The target was the ferric uptake regulation protein from Candidatus Glassbacteria.

Target sequence: MPEDLTDTFIKFLRDEGYLVTRQRRRIAEIIFTTVGHLSVEDIQNILRQRKISASIASIYRTLDVLIKSGLVVQHRFGKRFKRFEAARQDQHHDHLICNNCGKVMEFKNDTIEELQRQVAKEHSFVITNHKLDIYGHCSKCATN

Starting minibinder sequence: MRLISDEEAEEIIEELERLAKEYGLSDESFQDVLEDLEEAIENGEEIPDGYELVLEPMRQVEGKPLFDLIFRKKQ

Computed backbone of the complex, before any changes:
């Protein structure tokens, strides 16, 4: 429930000595109500559509606290793309990333998961963590 | 619990000015912190006993630290 997450964030702010500001409420609400992987520019544009001006710096100040609270996860896709989303109780999904426009699509494939376990077993590895990002071009960008 | 005093606000502004000169803070970053301070005063934010209002560095953006206004326990 997005309201529950916002209330949780506000409690974290108070408990940890952070100020509860209108801007922090707005940014948290945007992230908790938006499906998908948001860039800082996406957040800024959503605020602008609501007639609210926010610097990139001010958005980062709130994102850092959201990440520290555990309510938001940052993804780094190569050197070019940073994305933010509400933390989910589910395990991480794999990603397809468009090199041209930065579109991010989630996927999970049990056959890929099984193959990763097989490779680790063949090399006597114990898996503690893994990440699969696939880079290429989305249908829009592939058509030129 | 106590309200943010005029003296505390003035000390924060002086410290922010010092940090802005030292680290070359953008006008936007400076104003962001001032707006947070003004909002806290407007809302009647209270500082817990044994705590102080301070500027704390956060992540760097373009090689410069961002600063946040927080309540931190006195040592």

All structures and binding effects here were computed, so experiments might show something different.

The first variant carried R59L, in strand 1 of the binder. The arginine had rested against target Y60, formed a salt bridge with target D64 and hydrogen-bonded to target Q74, but it also lay near the positive charge of target K82. Bearing R59L, the binder was predicted to bind more strongly than the starting design. Leucine gave up the polar bonds but still packed against target Y60 and D64, suggesting that nonpolar contact and relief from repulsion outweighed the loss. This variant became the reference, the best design so far and the basis for further substitutions.

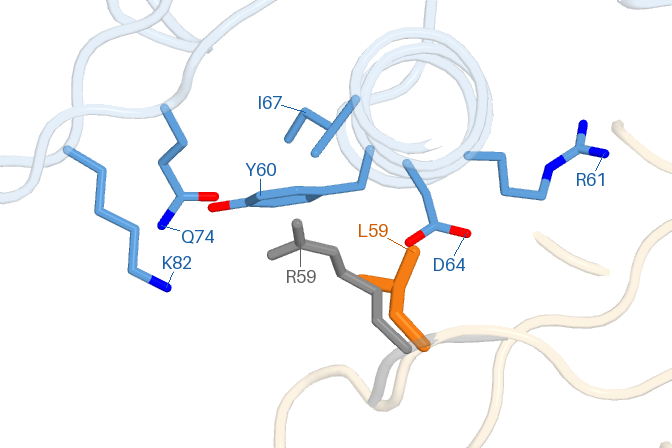
R59L is shown near target Y60, D64, Q74 and K82, with the old side chain gray, the new one orange and target residues blue. Each close-up shows one of several predicted models, with close polar atoms joined by dashes; the text goes by what most predictions agree on, which may be fewer bonds.

L59Q exchanged that leucine, which lay against target Y60 and D64, for a polar amide. The substitution compromised predicted affinity. Glutamine kept the contact with target D64 but lost target Y60, probably because an amide suited the aromatic ring less well. Elsewhere, binder D32 gained a salt bridge with target R61, and binder D36 lost contact with target T21.

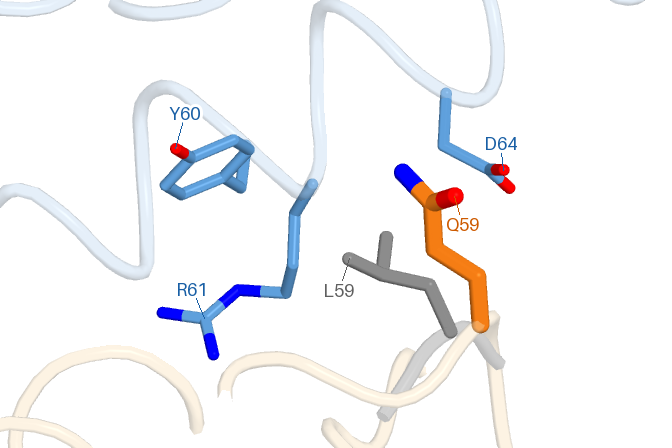
L59Q is shown with target Y60, R61 and D64.

D32W+D36Y+D68W replaced acidic residues with aromatic ones. In helix 2, binder D32 had hydrogen-bonded to target S55, while binder D36 touched target T21 and paired with target R61. In strand 2, binder D68 had formed salt bridges with target R24 and R61. Relative to the reference, the variant was expected to bind far worse. It could not be placed reliably on the target. Lost charge pairing and added bulk were both plausible causes.

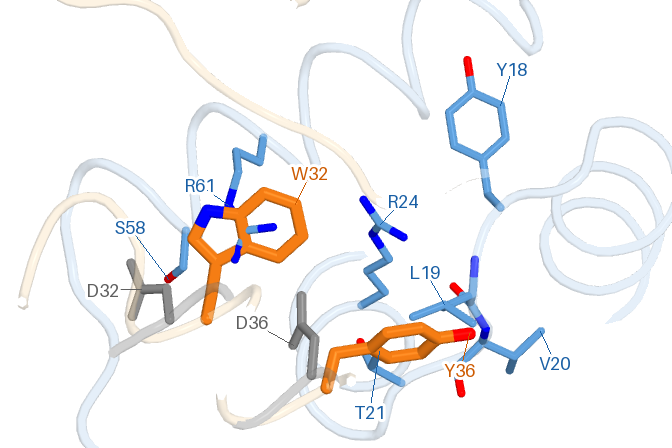
D36Y and D32W are overlaid on the reference pose near target T21, R24, S58 and R61.

L66K altered a strand 2 leucine that had packed against target A57 and R61. The substitution was predicted to be strongly detrimental to binding. No dependable pose emerged, perhaps because lysine brought a positive charge to a nonpolar contact beside an arginine.

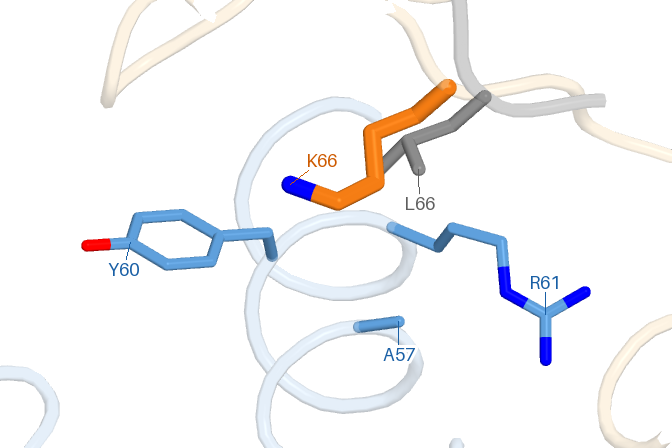
L66K is shown with target A57, Y60 and R61.

E39D+F67I changed helix 2 and strand 2 together. Binder E39 had nestled against target T21 and R22, bonding to both the backbone and the charged group of the latter, whereas binder F67 only grazed target R61. Bearing these substitutions, the binder was predicted to bind much less strongly. Its placement became uncertain. Aspartate may have been too short to reproduce the glutamate's bonds, although an effect of F67I could not be excluded.

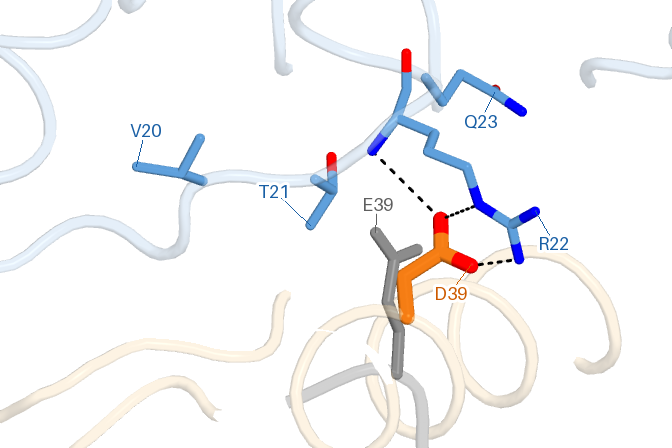
E39D is shown with target V20, T21, R22 and Q23.

S29W+A40I enlarged small residues in helix 2, where the serine had brushed target A57 and the alanine had packed against target L19. The pair severely compromised computed affinity. No reliable complex was obtained, possibly because one or both positions lacked room for a larger side chain.

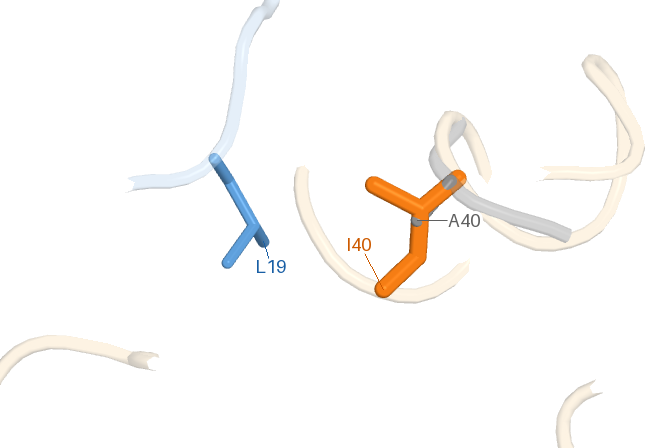
A40I is shown beside target L19.

E39Q+F67V+L69V neutralized the glutamate paired with target R22, shrank the phenylalanine near target R61 and shortened a strand 2 leucine lying against target L19. Relative to the reference, the variant was predicted to bind far worse. Its binding mode was unresolved. Loss of the salt bridge or looser nonpolar packing could have been responsible, but their effects were not separated.

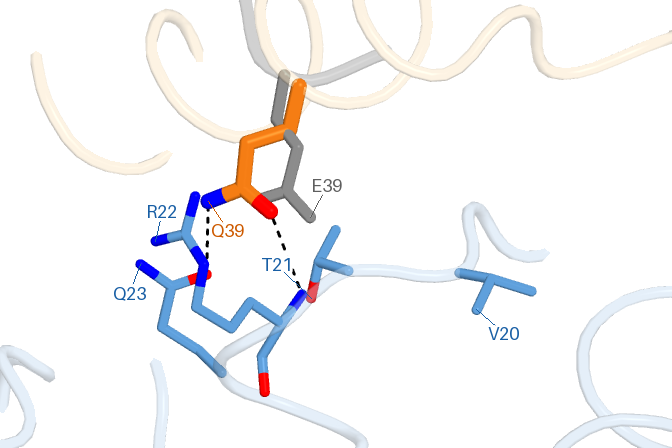
E39Q is shown with target V20, T21, R22 and Q23.

L59K put a positive charge where the binder's leucine had met target Y60 and D64. The substitution was expected to be highly detrimental to binding. Lysine lost target Y60 and scarcely reached target D64, despite their opposite charges. Together with the arginine and glutamine results, this suggested that the site preferred nonpolar packing to a polar partner for the aspartate.

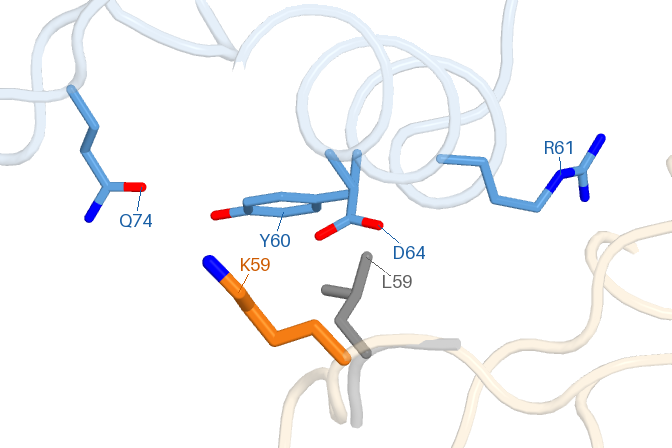
L59K is shown with target Y60, R61, D64 and Q74.

E28I+D68K replaced a helix 2 glutamate touching target S55 and reversed the charge that had paired with target R24 and R61. With these substitutions, the binder was predicted to bind much more weakly. No trustworthy pose was found. Repulsion between the new lysine and the target arginines was a reasonable explanation, though E28I may also have contributed.

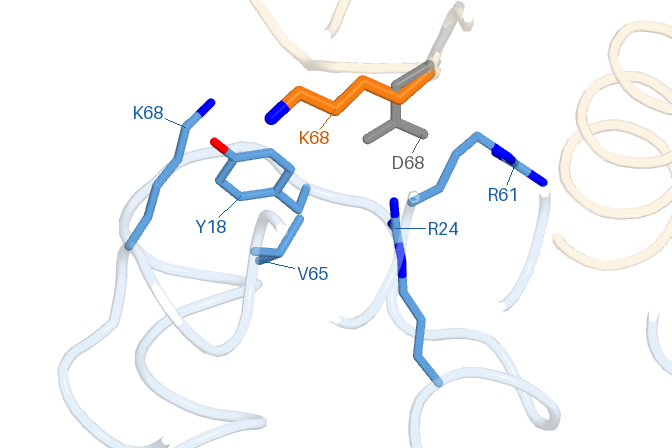
Binder D68K is overlaid on the reference pose near target Y18, R24, R61, V65 and K68.

D32S+E45K changed the helix 2 aspartate bonded to target S55 and a loop glutamate that had skimmed target V20. Relative to the reference, the variant was predicted to bind better, and it became the new reference. Binder S32 packed against target S58 and made a backbone hydrogen bond with target R61. Binder K45 lay against target L19, and binder L66 gained contact with target Y60. The small serine may have let the helix settle closer while the lysine's hydrocarbon stem covered nonpolar surface, but neither was tested alone.

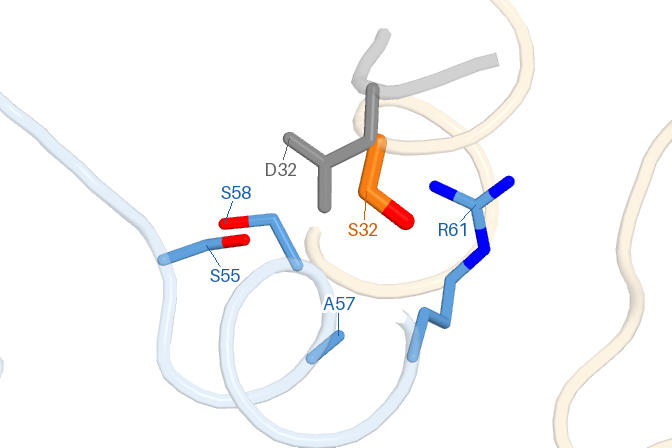
D32S is shown with target S55, A57, S58 and R61.

L3P+I41V+L59Q altered a loop residue and a helix 2 residue, neither in steady contact with the target, along with the leucine against target Y60 and D64. The combination was predicted to be very detrimental to binding. Binder P3 and V41 made no lasting contacts, and binder Q59 only brushed target D64. Lost packing probably mattered, as with L59Q alone, but the contacts did not reveal whether the other substitutions added to the damage.

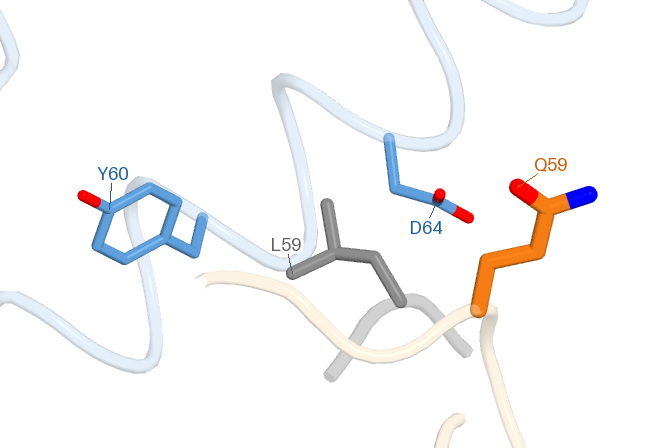
L59Q is shown with target Y60 and D64.

S32Q+V33D+L66M changed residues surrounding target R61. Binder S32 had bonded to it and touched target S58, binder V33 in helix 2 had leaned on it, and binder L66 had packed against both it and target Y60. Bearing these substitutions, the binder was expected to bind far less strongly. The complex could not be modelled with confidence. Crowding or burial of the new carboxylate might have outweighed any attraction to the arginine.

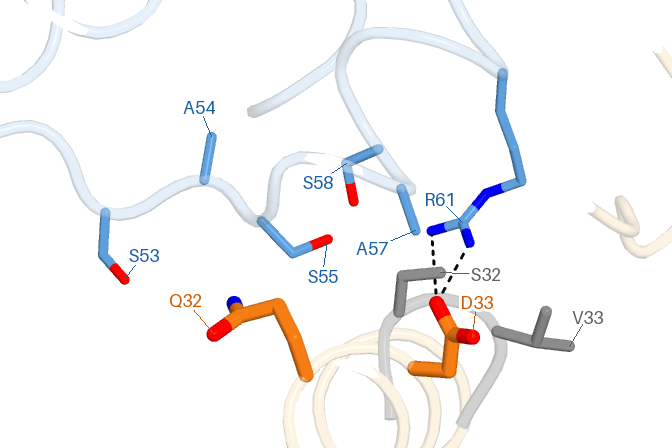
S32Q and V33D are shown with target S55, A57, S58 and R61.

E28D+D36A+F71Y spanned the interface. Binder E28 had touched target S55 and I56 and bonded to the backbone of target A57, while binder D36 met target T21 and paired with target R61. In strand 2, binder F71 had covered target G17 and L19, sharing a backbone hydrogen bond with that glycine. The substitutions greatly compromised predicted affinity. No clear pose remained. Removal of the salt bridge or a poorly accommodated tyrosine hydroxyl could have explained the result.

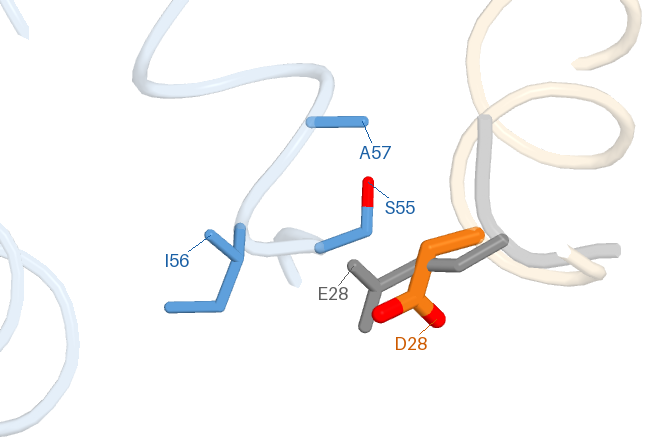
E28D is shown with target S55, I56 and A57.

E28D+L59M+I70V shortened the same glutamate beside target S55, I56 and A57, replaced the leucine against target Y60 and D64, and trimmed a strand 2 isoleucine resting on target Y18. Relative to the reference, the variant was predicted to bind better, and it was carried forward as the reference. Binder D28 lost target I56 but kept its other contacts, and binder V70 stayed on target Y18. Binder M59 preserved the leucine's packing and added a backbone hydrogen bond with target D64, while binder R72 gained a bond to the backbone of target E16. These conservative changes may have improved the fit jointly. The result also suggested that E28D alone had not caused the preceding loss.

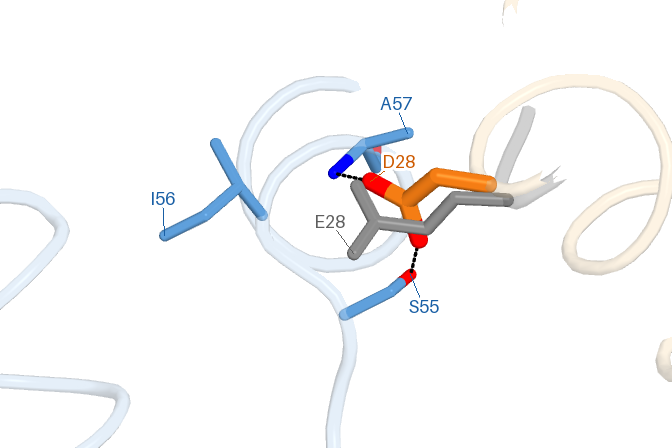
E28D is shown beside target S55, I56 and A57.

F67P introduced proline into strand 2, at a residue that had made a backbone hydrogen bond with target R61. The substitution was predicted to be detrimental to binding. That bond survived, but binder D36 lost its salt bridge with target R61. Binder S32 left target S58 and traded its backbone bond with target R61 for another hydrogen bond to that residue. Binder D28 gained a bond to the backbone of target I56, and binder L66 reached target A57. Proline's rigid ring may have distorted the strand and unsettled the network around the arginine.

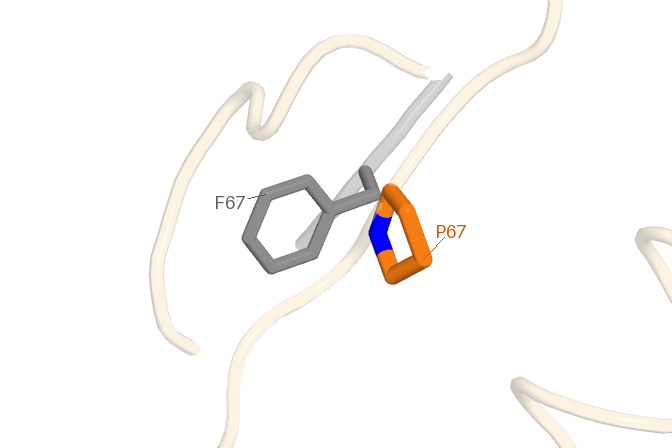
F67P is shown with no target residue near enough to be drawn.

L69K placed a charge where the strand 2 leucine had packed against target L19. Bearing L69K, the binder was predicted to bind much less strongly. It had no well-defined position on the target. Lysine was probably a poor match for this nonpolar patch, and nearby target R24 may have repelled it.

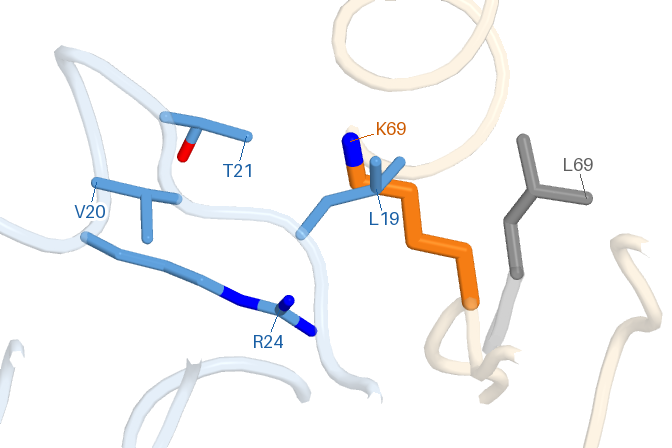
L69K is overlaid on the reference pose near target L19, V20, T21 and R24.

D28S replaced the helix 2 aspartate that had touched target S55 and bonded to the backbone of target A57. The substitution left predicted affinity about the same, and the reference was retained. Serine made only glancing contact with those residues, implying that the aspartate's interactions contributed little net benefit.

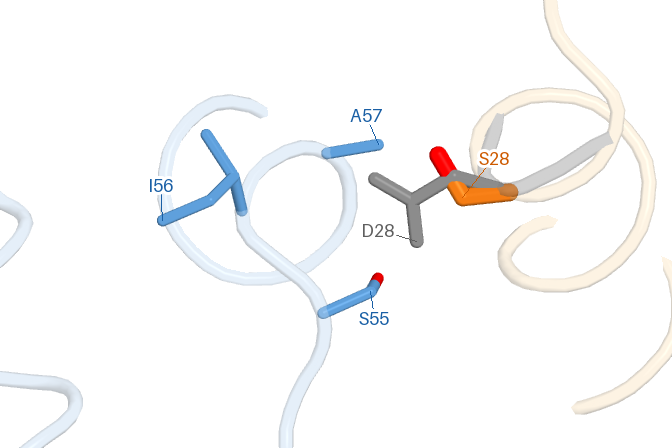
D28S is shown with target S55, I56 and A57.

The best design overall carried E28D+D32S+E45K+R59M+I70V relative to the start. It was predicted to bind far better than the starting design, with a confidently modelled interface.

Final sequence: MRLISDEEAEEIIEELERLAKEYGLSDDSFQSVLEDLEEAIENGKEIPDGYELVLEPMMQVEGKPLFDLVFRKKQ

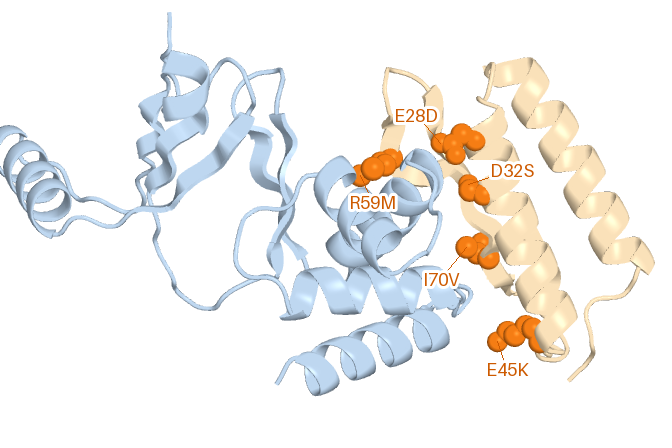
The whole final complex is shown with the target pale blue, the binder pale orange and the side chains that differ from the start as orange spheres.

The predictions favored a binder that met the target's arginines with acidic side chains: binder D36 at target R61, binder D68 at target R24 and R61, and binder E39 at target R22. Every variant that changed these acids fared much worse, although each carried other substitutions too. Nonpolar packing had more direct support. The favored residues were leucine or methionine at binder position 59 against target Y60 and D64, leucine at position 66 against target Y60 and R61, and leucine at position 69 against target L19.

Combined substitutions gave more tentative support to small residues at binder positions 32 and 40, valine at 33 and 70, lysine at 45 and phenylalanine at 71. Binder position 28 accepted aspartate or serine about equally. The predictions argued against lysine at binder positions 59, 66 and 69, glutamine or arginine at 59, proline at 67 and, less certainly, added bulk along the contacting face of helix 2.